The target was the large ribosomal RNA subunit accumulation protein YceD, from Alcaligenaceae.

Target sequence: MHGYPPHIDAIEFARREQEIVGEFNVHRFQRLLEGLPRQPDSSMVQYKLIGSRGLDGSPRLSLSVQANVVLECQRCLGDLGLDIDHQVTLELVRQESELDQDDLEDDDPDAPEKILGSPKFDVGELIEDELILEVPYVPKHEACTVDATVSAEGSADPPEAAQRPSPFAVLGQLKAKSK

Starting binder sequence: QNSIGEYQFFINFVERYLRRYEGQSSDWYELLRMYRKLMRIIETASAKKIRKLMRDMLFVIREIDRAN

Backbone model:
Amino acid sequence: MHGYPPHIDAIEFARREQEIVGEFNVHRFQRLLEGLPRQPDSSMVQYKLIGSRGLDGSPRLSLSVQANVVLECQRCLGDLGLDIDHQVTLELVRQESELDQDDLEDDDPDAPEKILGSPKFDVGELIEDELILEVPYVPKHEACTVDATVSAEGSADPPEAAQRPSPFAVLGQLKAKSK
Amino acid sequence: QNSIGEYQFFINFVERYLRRYEGQSSDWYELLRMYRKLMRIIETASAKKIRKLMRDMLFVIREIDRAN
């Protein structure tokens, strides 16, 4: 059992069909936590990473991650725990140009998503990225215990527009630079 | 069917990088291009396509972090 995951040679890890299993404190994840309320000091992330090869011989990583993260309930503004139990299989590619194929619909929908493999692949960043992808923004208790009258009176509780205008204004300004 | 609110945590995460590193590298401009694409397709594309784009954006963000 590992603690915080090591760097690996991703392609070689997959070729050799290696496995690492570990757990570590969520506070190692600075990018993830920047967007979250405080987490309990004892909060852990558990992971398993397995190297494999697809039927076509392509190198793959299969990641399993479990964590409980505290979010802010958007109805009552109190703490809300989210249990994440996430599994993904990713295909490793050797060149960034293979990642630019994001786009068109003519690719096999059953093919695993692709990431760049490297000789010093940061497994911790991979786990953090997968957790960032799993966090919803608008989490709510099914029943808030803090203030039932607030939930009853929220006629526009979730912003039906669902967004803030300021990100678009920033985009307008940056558009002028892209010429 | 997707809603923009479902992905807003990720969107906020990307917007922090766009503000923090504004215009400093080719990777930043690539991230901006991908952000614009995400906002264009987020309500109509499949969840798989959205997540693929988001994962590709996270790769670019890691390159920005490595440069700084």
């Amino acid at each position: 059992m590992h603690g915080y995951p090591p760097h690996i040679d991703a392609i070689e890890f997959a070729r050799r069909e290696q496995e690492i299993v570990g757990e570590f404190n969520v506070h190692r994840f600075q990018r993830l936590l920047e967007g979250l309320p405080r987490q309990p000091d004892s909060s852990m992330v558990q992971y398993k990473l397995i190297g494999s090869r697809g039927l076509d011989g392509s190198p793959r990583l299969s990641l399993s991650v479990q964590a409980n993260v505290v979010l802010e309930c958007q109805r009552c503004l109190g703490d809300l725990g989210l249990d994440i139990d996430h599994q993904v299989t990713l295909e490793l590619v050797r060149q960034e140009s293979e990642l630019d194929q994001d786009d068109l619909e003519d690719d096999d929908p059953d093919a695993p998503e692709k990431i760049l493999g490297s000789p010093k692949f940061d497994v911790g960043e991979l786990i953090e990225d997968e957790l960032i992808l799993e966090v919803p923004y608008v989490p709510k208790h099914e029943a808030c215990t803090v203030d039932a009258t607030v939930s009853a009176e929220g006629s526009a509780d979730p912003p039906e527009a669902a967004q803030r205008p300021s990100p678009f204004a920033v985009l307008g300004q940056l558009k002028a630079k892209s010429k | 069917q997707n809603s923009i609110g479902e992905y807003q945590f990720f969107i906020n995460f990307v917007e922090r990088y766009l503000r923090r590193y504004e215009g400093q590298s080719s990777d930043w401009y690539e991230l901006l291009r991908m952000y614009r694409k995400l906002m264009r397709i987020i309500e109509t594309a499949s969840a798989k396509k959205i997540r693929k784009l988001m994962r590709d954006m996270l790769f670019v963000i890691r390159e920005i972090d490595r440069a700084n």

All structures and binding effects here were predicted by a model, and experiments might show something different.

The first candidate changed binder phenylalanine 9 to tyrosine in helix 1 and tyrosine 35 to methionine in helix 2. Predicted binding was greatly reduced. Phe9 had nestled among the target's Leu32, Gly35, Leu36, Ile132 and Val135. Tyrosine kept much of that packing and hydrogen-bonded to the Leu32 backbone, while position 35 touched target Leu171 both before and after. Burying a hydroxyl in such a hydrophobic pocket may have been costly, but neither mutation was tested alone.

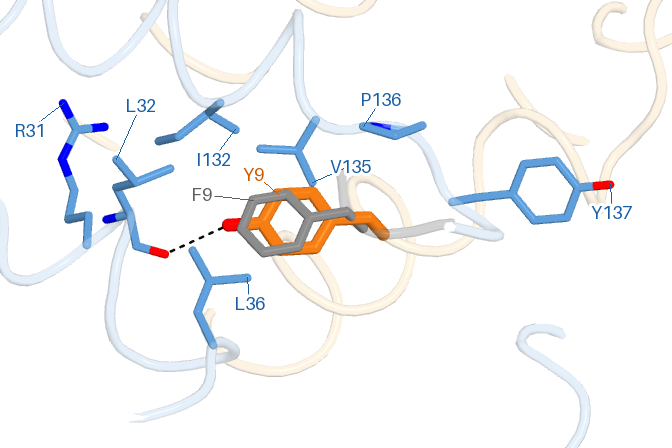
Phenylalanine 9 to tyrosine, with the old side chain gray, the new one orange, and target residues including Leu32, Leu36, Ile132 and Val135 blue. Throughout, dashed lines are the polar contacts of just the one model drawn; a bond that most other predictions lack is treated as absent in the text.

Changing arginine 62 to leucine, in helix 3 of the starting design, was disfavored by the calculation. Arg62 had rested against target Glu125 and formed a salt bridge with Asp129. Leucine lay against the target's Arg31 and Glu125 but had no charge to offer Asp129. The binder shifted, and although its Arg66 gained a salt bridge to Glu125, this apparently did not compensate.

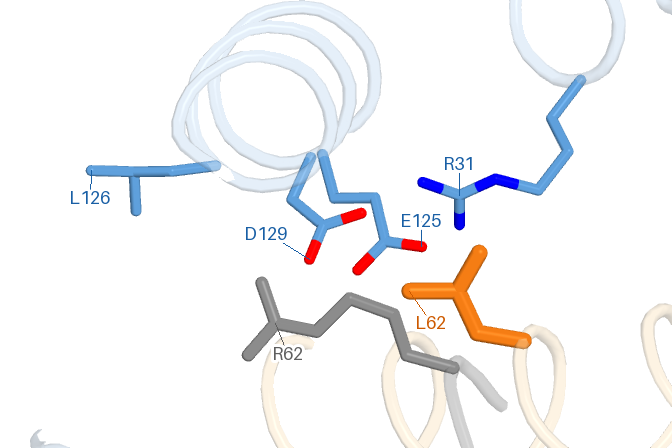
Arginine 62 to leucine, beside target Arg31, Glu125, Leu126 and Asp129.

Mutating arginine 62 to threonine also reduced predicted binding. The short polar side chain only grazed target Arg31 and Glu125, and the bridge to Asp129 was again missing. Since both a hydrophobic and a polar replacement fell short, this acidic patch probably called for arginine's length and positive charge.

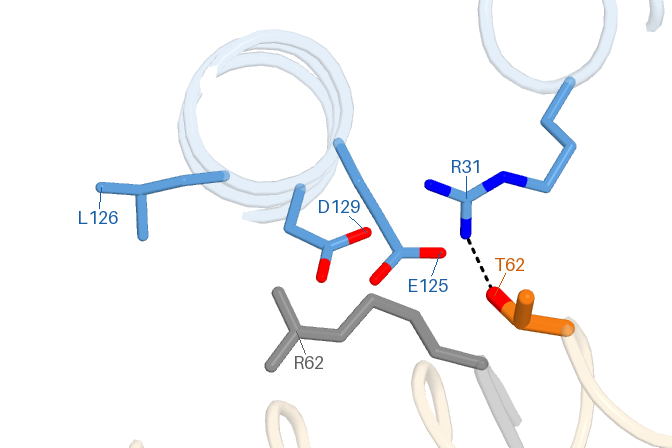
Arginine 62 to threonine, with target Arg31, Glu125, Leu126 and Asp129.

In the loop after the binder's first helix, glutamate 22 to tyrosine was disfavored. Glu22 had leaned on target Leu174, whereas tyrosine merely brushed Leu171, so the ring seemed to find no useful surface to cover. Elsewhere, binder Lys49 gained a salt bridge to target Glu105, and binder Arg55 lost its contact with target Leu133.

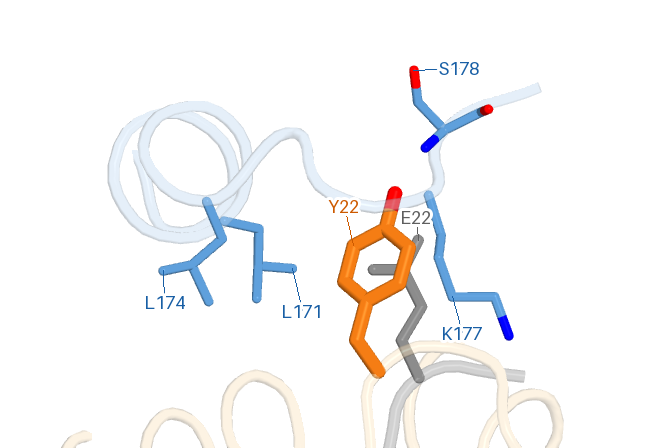
Glutamate 22 to tyrosine, near target Leu171, Leu174, Lys177 and Ser178.

The next candidate, methionine 54 to isoleucine in helix 3, had reduced predicted binding. Either side chain touched target Leu133, but with isoleucine present, the binder's Phe10, Arg55 and Leu58 all lost their packing against that leucine. Isoleucine branches close to the backbone and is less flexible than methionine, which may have disturbed the fit of its neighbors.

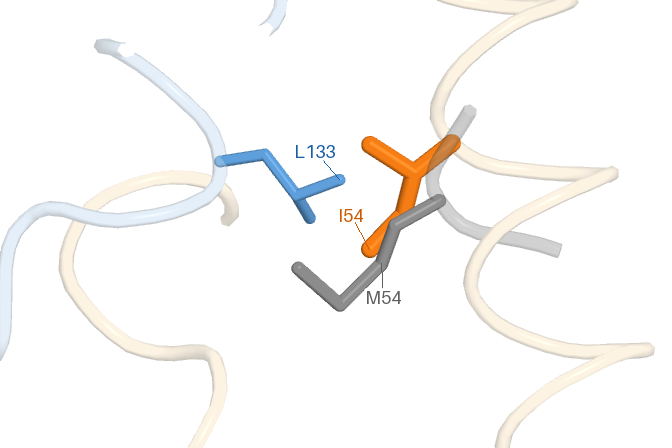
Methionine 54 to isoleucine, next to target Leu133.

Arginine 16 to glutamate in helix 1, combined with leucine 53 to phenylalanine in helix 3, was strongly disfavored by the calculation. Binder Arg16 had lain against target Glu34 in a salt bridge, and glutamate put a negative charge beside that acid instead. Position 53 made no consistent target contact in either form. Charge repulsion was the more visible explanation, though an effect of the bulkier phenylalanine could not be excluded.

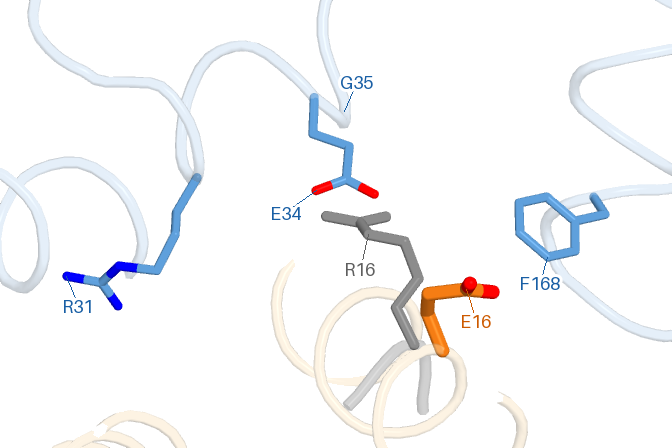
Arginine 16 to glutamate, with target Arg31, Glu34, Gly35 and Phe168.

With arginine 16 to asparagine as the only mutation, predicted binding was reduced. The short, neutral side chain gave up the bridge to target Glu34 and found no lasting partner. The binder also moved, losing contacts that included the salt bridge from its Lys37 to target Asp102. Removing this arginine thus appeared costly even when no repulsion was introduced.

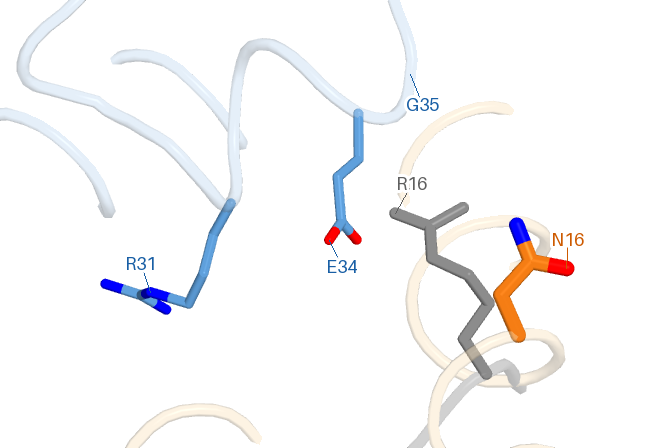
Arginine 16 to asparagine, near target Arg31, Glu34 and Gly35.

Back in helix 3, arginine 51 to tryptophan was disfavored. Arg51 had formed salt bridges with target Glu130 and Glu134 while resting on Leu133. Tryptophan preserved only the leucine contact, suggesting that a large hydrophobic surface could not stand in for charge pairing here. The starting design remained the best design so far.

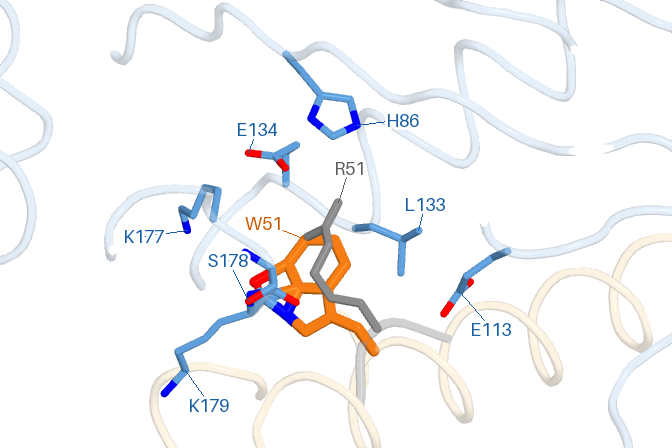
Arginine 51 to tryptophan, among target residues including His86, Glu113, Leu133 and Glu134.

Another candidate paired glutamate 30 to arginine in helix 2 with glutamate 63 to lysine in helix 3. Predicted binding improved. Neither glutamate had engaged the target consistently, but both new side chains formed salt bridges with target Glu96. Binder Arg66 also paired with target Glu125, while binder Gln8 lost touch with target Tyr137. Turning acids into bases opposite an acidic surface plausibly explained the gain, although the share of each mutation was unknown. Both were carried forward.

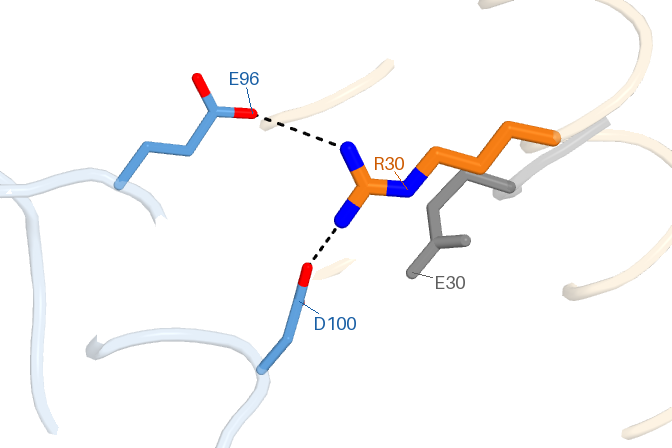
Glutamate 30 to arginine, with target Glu96 and Asp100.

On that new background, arginine 55 to lysine and aspartate 65 to serine, both in helix 3, sharply reduced predicted binding. Lysine retained arginine's salt bridges to target Glu113 and Glu130 and added packing against Leu90, Glu113 and Leu133. Serine gave up only a glancing contact with target Arg31. Farther away, binder Phe9 lost contact with target Leu32. These modest differences did not readily explain so large a drop, and the pair was discarded.

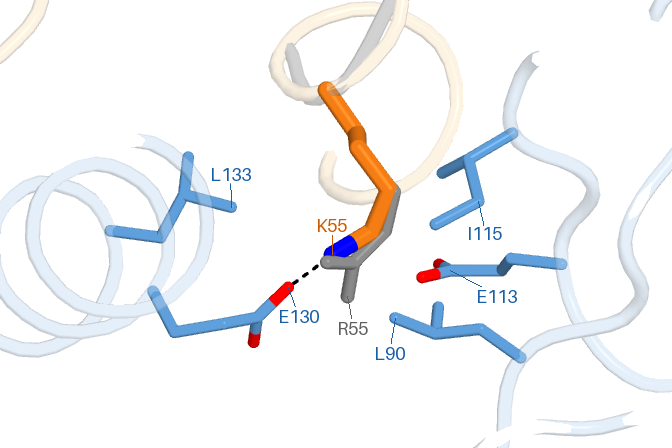
Arginine 55 to lysine, with the earlier binder overlaid on the new pose, near target Leu90, Glu113, Glu130 and Leu133.

Methionine 54 to arginine was favored by the calculation. Like methionine, arginine lay against target Leu133, but it also donated a hydrogen bond to that residue's backbone. The binder repositioned, with its Lys49 reaching target Leu104 and its Arg51 hydrogen-bonding to target His86. Taken with the isoleucine result, this suggested that the site suited a long, flexible side chain, especially one with a polar tip. Arg54 joined Arg30 and Lys63 in the best design so far.

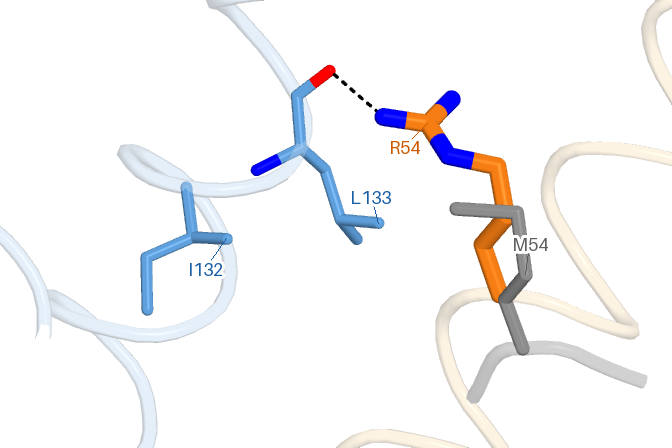
Methionine 54 to arginine, beside target Ile132 and Leu133.

Near the start of helix 1, glutamate 6 to lysine left predicted binding essentially unchanged. Packing against target Tyr137 was lost and the binder shifted, but the hydrogen bond between the backbones of position 6 and Tyr137 persisted. A main-chain bond needs no particular side chain, which may be why the charge reversal mattered little. Glu6 was retained.

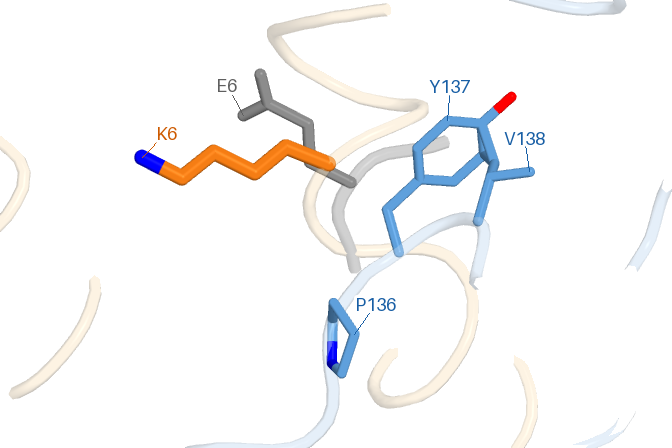
Glutamate 6 to lysine, alongside target Pro136, Tyr137 and Val138.

Arginine 16 to glutamate was then combined with lysine 52 to aspartate in helix 3, and the calculation strongly disfavored the result. Position 16 lost its contact with target Glu34. Binder Lys52 had hydrogen-bonded to the backbone of target Leu99, whereas aspartate sat against the similarly charged target Glu113. As the binder moved, its Asp56 also came close to target Asp100. Adding acids opposite an acidic surface was the likely problem, though the loss could not be assigned to either mutation alone.

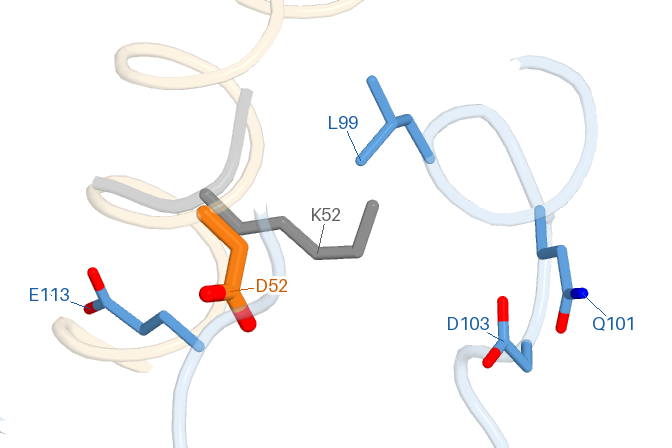
Lysine 52 to aspartate, with target Leu99, Gln101, Asp103 and Glu113.

Changing lysine 48 to arginine, early in helix 3, made no clear difference to predicted binding. Lysine already rested on target Pro109 and hydrogen-bonded to the backbone at Asp108 and Ala111. Arginine did the same and added a bond to the Pro109 backbone, but binder Lys49 slipped away from target Leu104. Either basic side chain seemed adequate for this target loop, and Lys48 stayed.

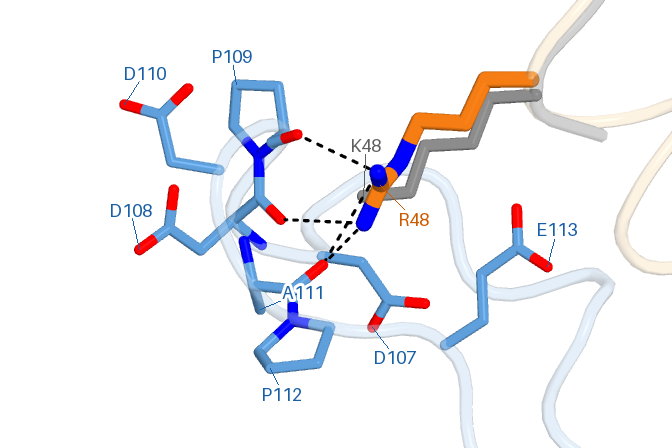
Lysine 48 to arginine, against the target stretch from Asp107 to Glu113.

At the neighboring position, lysine 49 to threonine was neither favored nor disfavored. Lysine's long chain had lain against target Leu104, which threonine scarcely reached in the shifted complex. That contact therefore seemed to contribute little, and the mutation was not adopted.

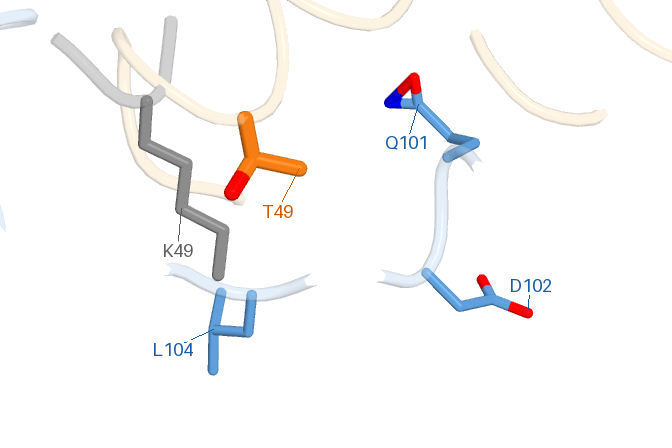
Lysine 49 to threonine, near target Gln101, Asp102 and Leu104.

For arginine 55 to asparagine, predicted binding was about the same as for the best design so far. Arg55 had touched target Leu90, Ile115 and Leu133 and formed salt bridges with Glu113 and Glu130. Asparagine hydrogen-bonded to Glu113 and stayed against Leu133, but those bridges disappeared, as did binder Arg51's contacts with target His86, Leu133 and Glu134. The contacts did not explain why so much loss was tolerated. Arg55 was kept.

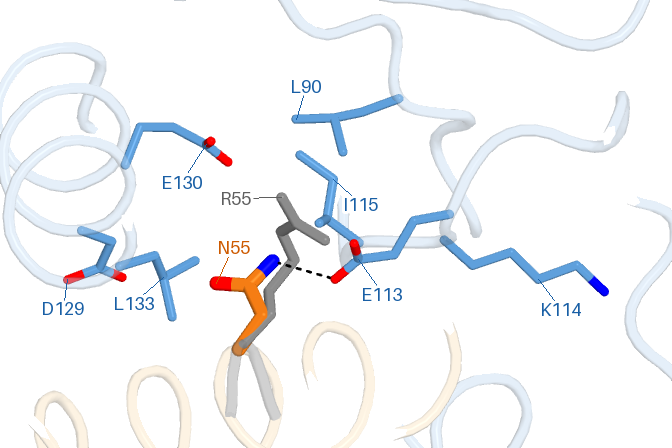
Arginine 55 to asparagine, among target residues including Leu90, Glu113, Ile115, Glu130 and Leu133.

A candidate carrying glutamate 6 to methionine and tyrosine 7 to asparagine, both in helix 1, also left predicted binding about level. Met6 lost the backbone hydrogen bond to target Tyr137 and hardly met that residue. Binder Tyr7 had bonded through its main chain to the backbone of target Pro136, and Asn7 kept a hydrogen bond there while resting against Tyr137. The gains and losses may have offset each other, and neither mutation was carried forward.

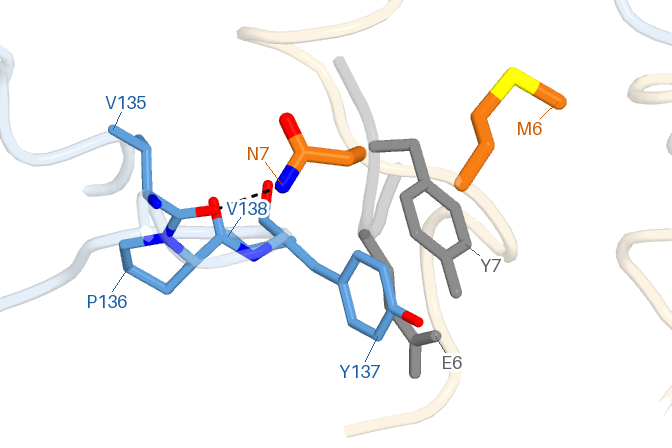
Glutamate 6 to methionine and tyrosine 7 to asparagine, with target Val135, Pro136, Tyr137 and Val138.

Further along helix 1, phenylalanine 13 to leucine improved predicted binding. Phe13 had contacted both Arg31 and Ile132 of the target, whereas leucine touched only Ile132. The smaller aliphatic side chain may have fitted the hydrophobic surface while leaving Arg31 more room, but the contacts alone did not establish a reason. The mutation was kept.

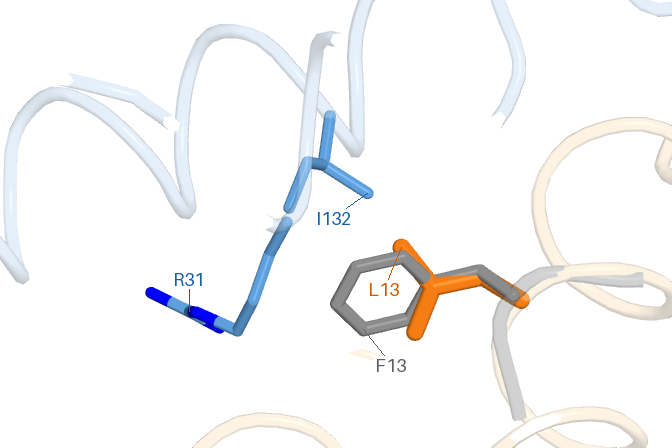
Phenylalanine 13 to leucine, beside target Arg31 and Ile132.

The best design overall combined phenylalanine 13 to leucine, glutamate 30 to arginine, methionine 54 to arginine and glutamate 63 to lysine. The calculation favored it strongly over the starting design, and its interface was predicted with confidence.

Final binder sequence: QNSIGEYQFFINLVERYLRRYEGQSSDWYRLLRMYRKLMRIIETASAKKIRKLRRDMLFVIRKIDRAN

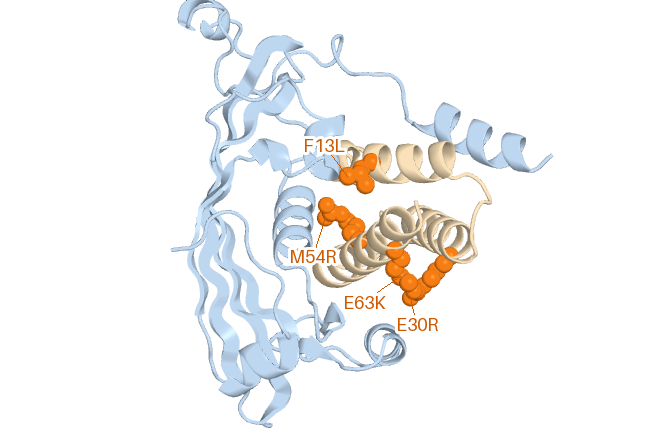
The whole final complex, with the target pale blue, the binder pale orange, and the side chains that differ from the start as orange spheres.

Taken together, the predictions favored a binder that surrounded hydrophobic contacts with long, positively charged side chains. In helix 1, Phe9 filled the pocket lined by target Leu32, Leu36, Ile132 and Val135, and leucine was preferred to phenylalanine at position 13. In helix 3, Leu58 covered target Ile132 and Leu133, and binder Phe59 met target Leu99 and Leu116, although neither position was varied. Single mutations supported arginine at binder position 16 for target Glu34, at 51 for Glu130 and Glu134, at 62 for Glu125 and Asp129, and at 54 for packing and backbone hydrogen bonding at Leu133. Basic residues at binder positions 30 and 63, facing target Glu96, were favored as a pair.

Binder positions 6, 7, 48 and 49 tolerated the replacements tried, and position 55 accepted asparagine, so a richly connected residue was not always indispensable. The predictions argued against removing the charge at 16, 51 or 62, and against isoleucine at 54 or tyrosine at 22. The largest predicted losses came from paired mutations whose separate effects remained unresolved: Tyr9 with Met35, Lys55 with Ser65, and Glu16 with either Phe53 or Asp52. Of these, the Glu16 pairs offered the most general caution, which was to avoid placing new negative charge opposite this target's acidic surface.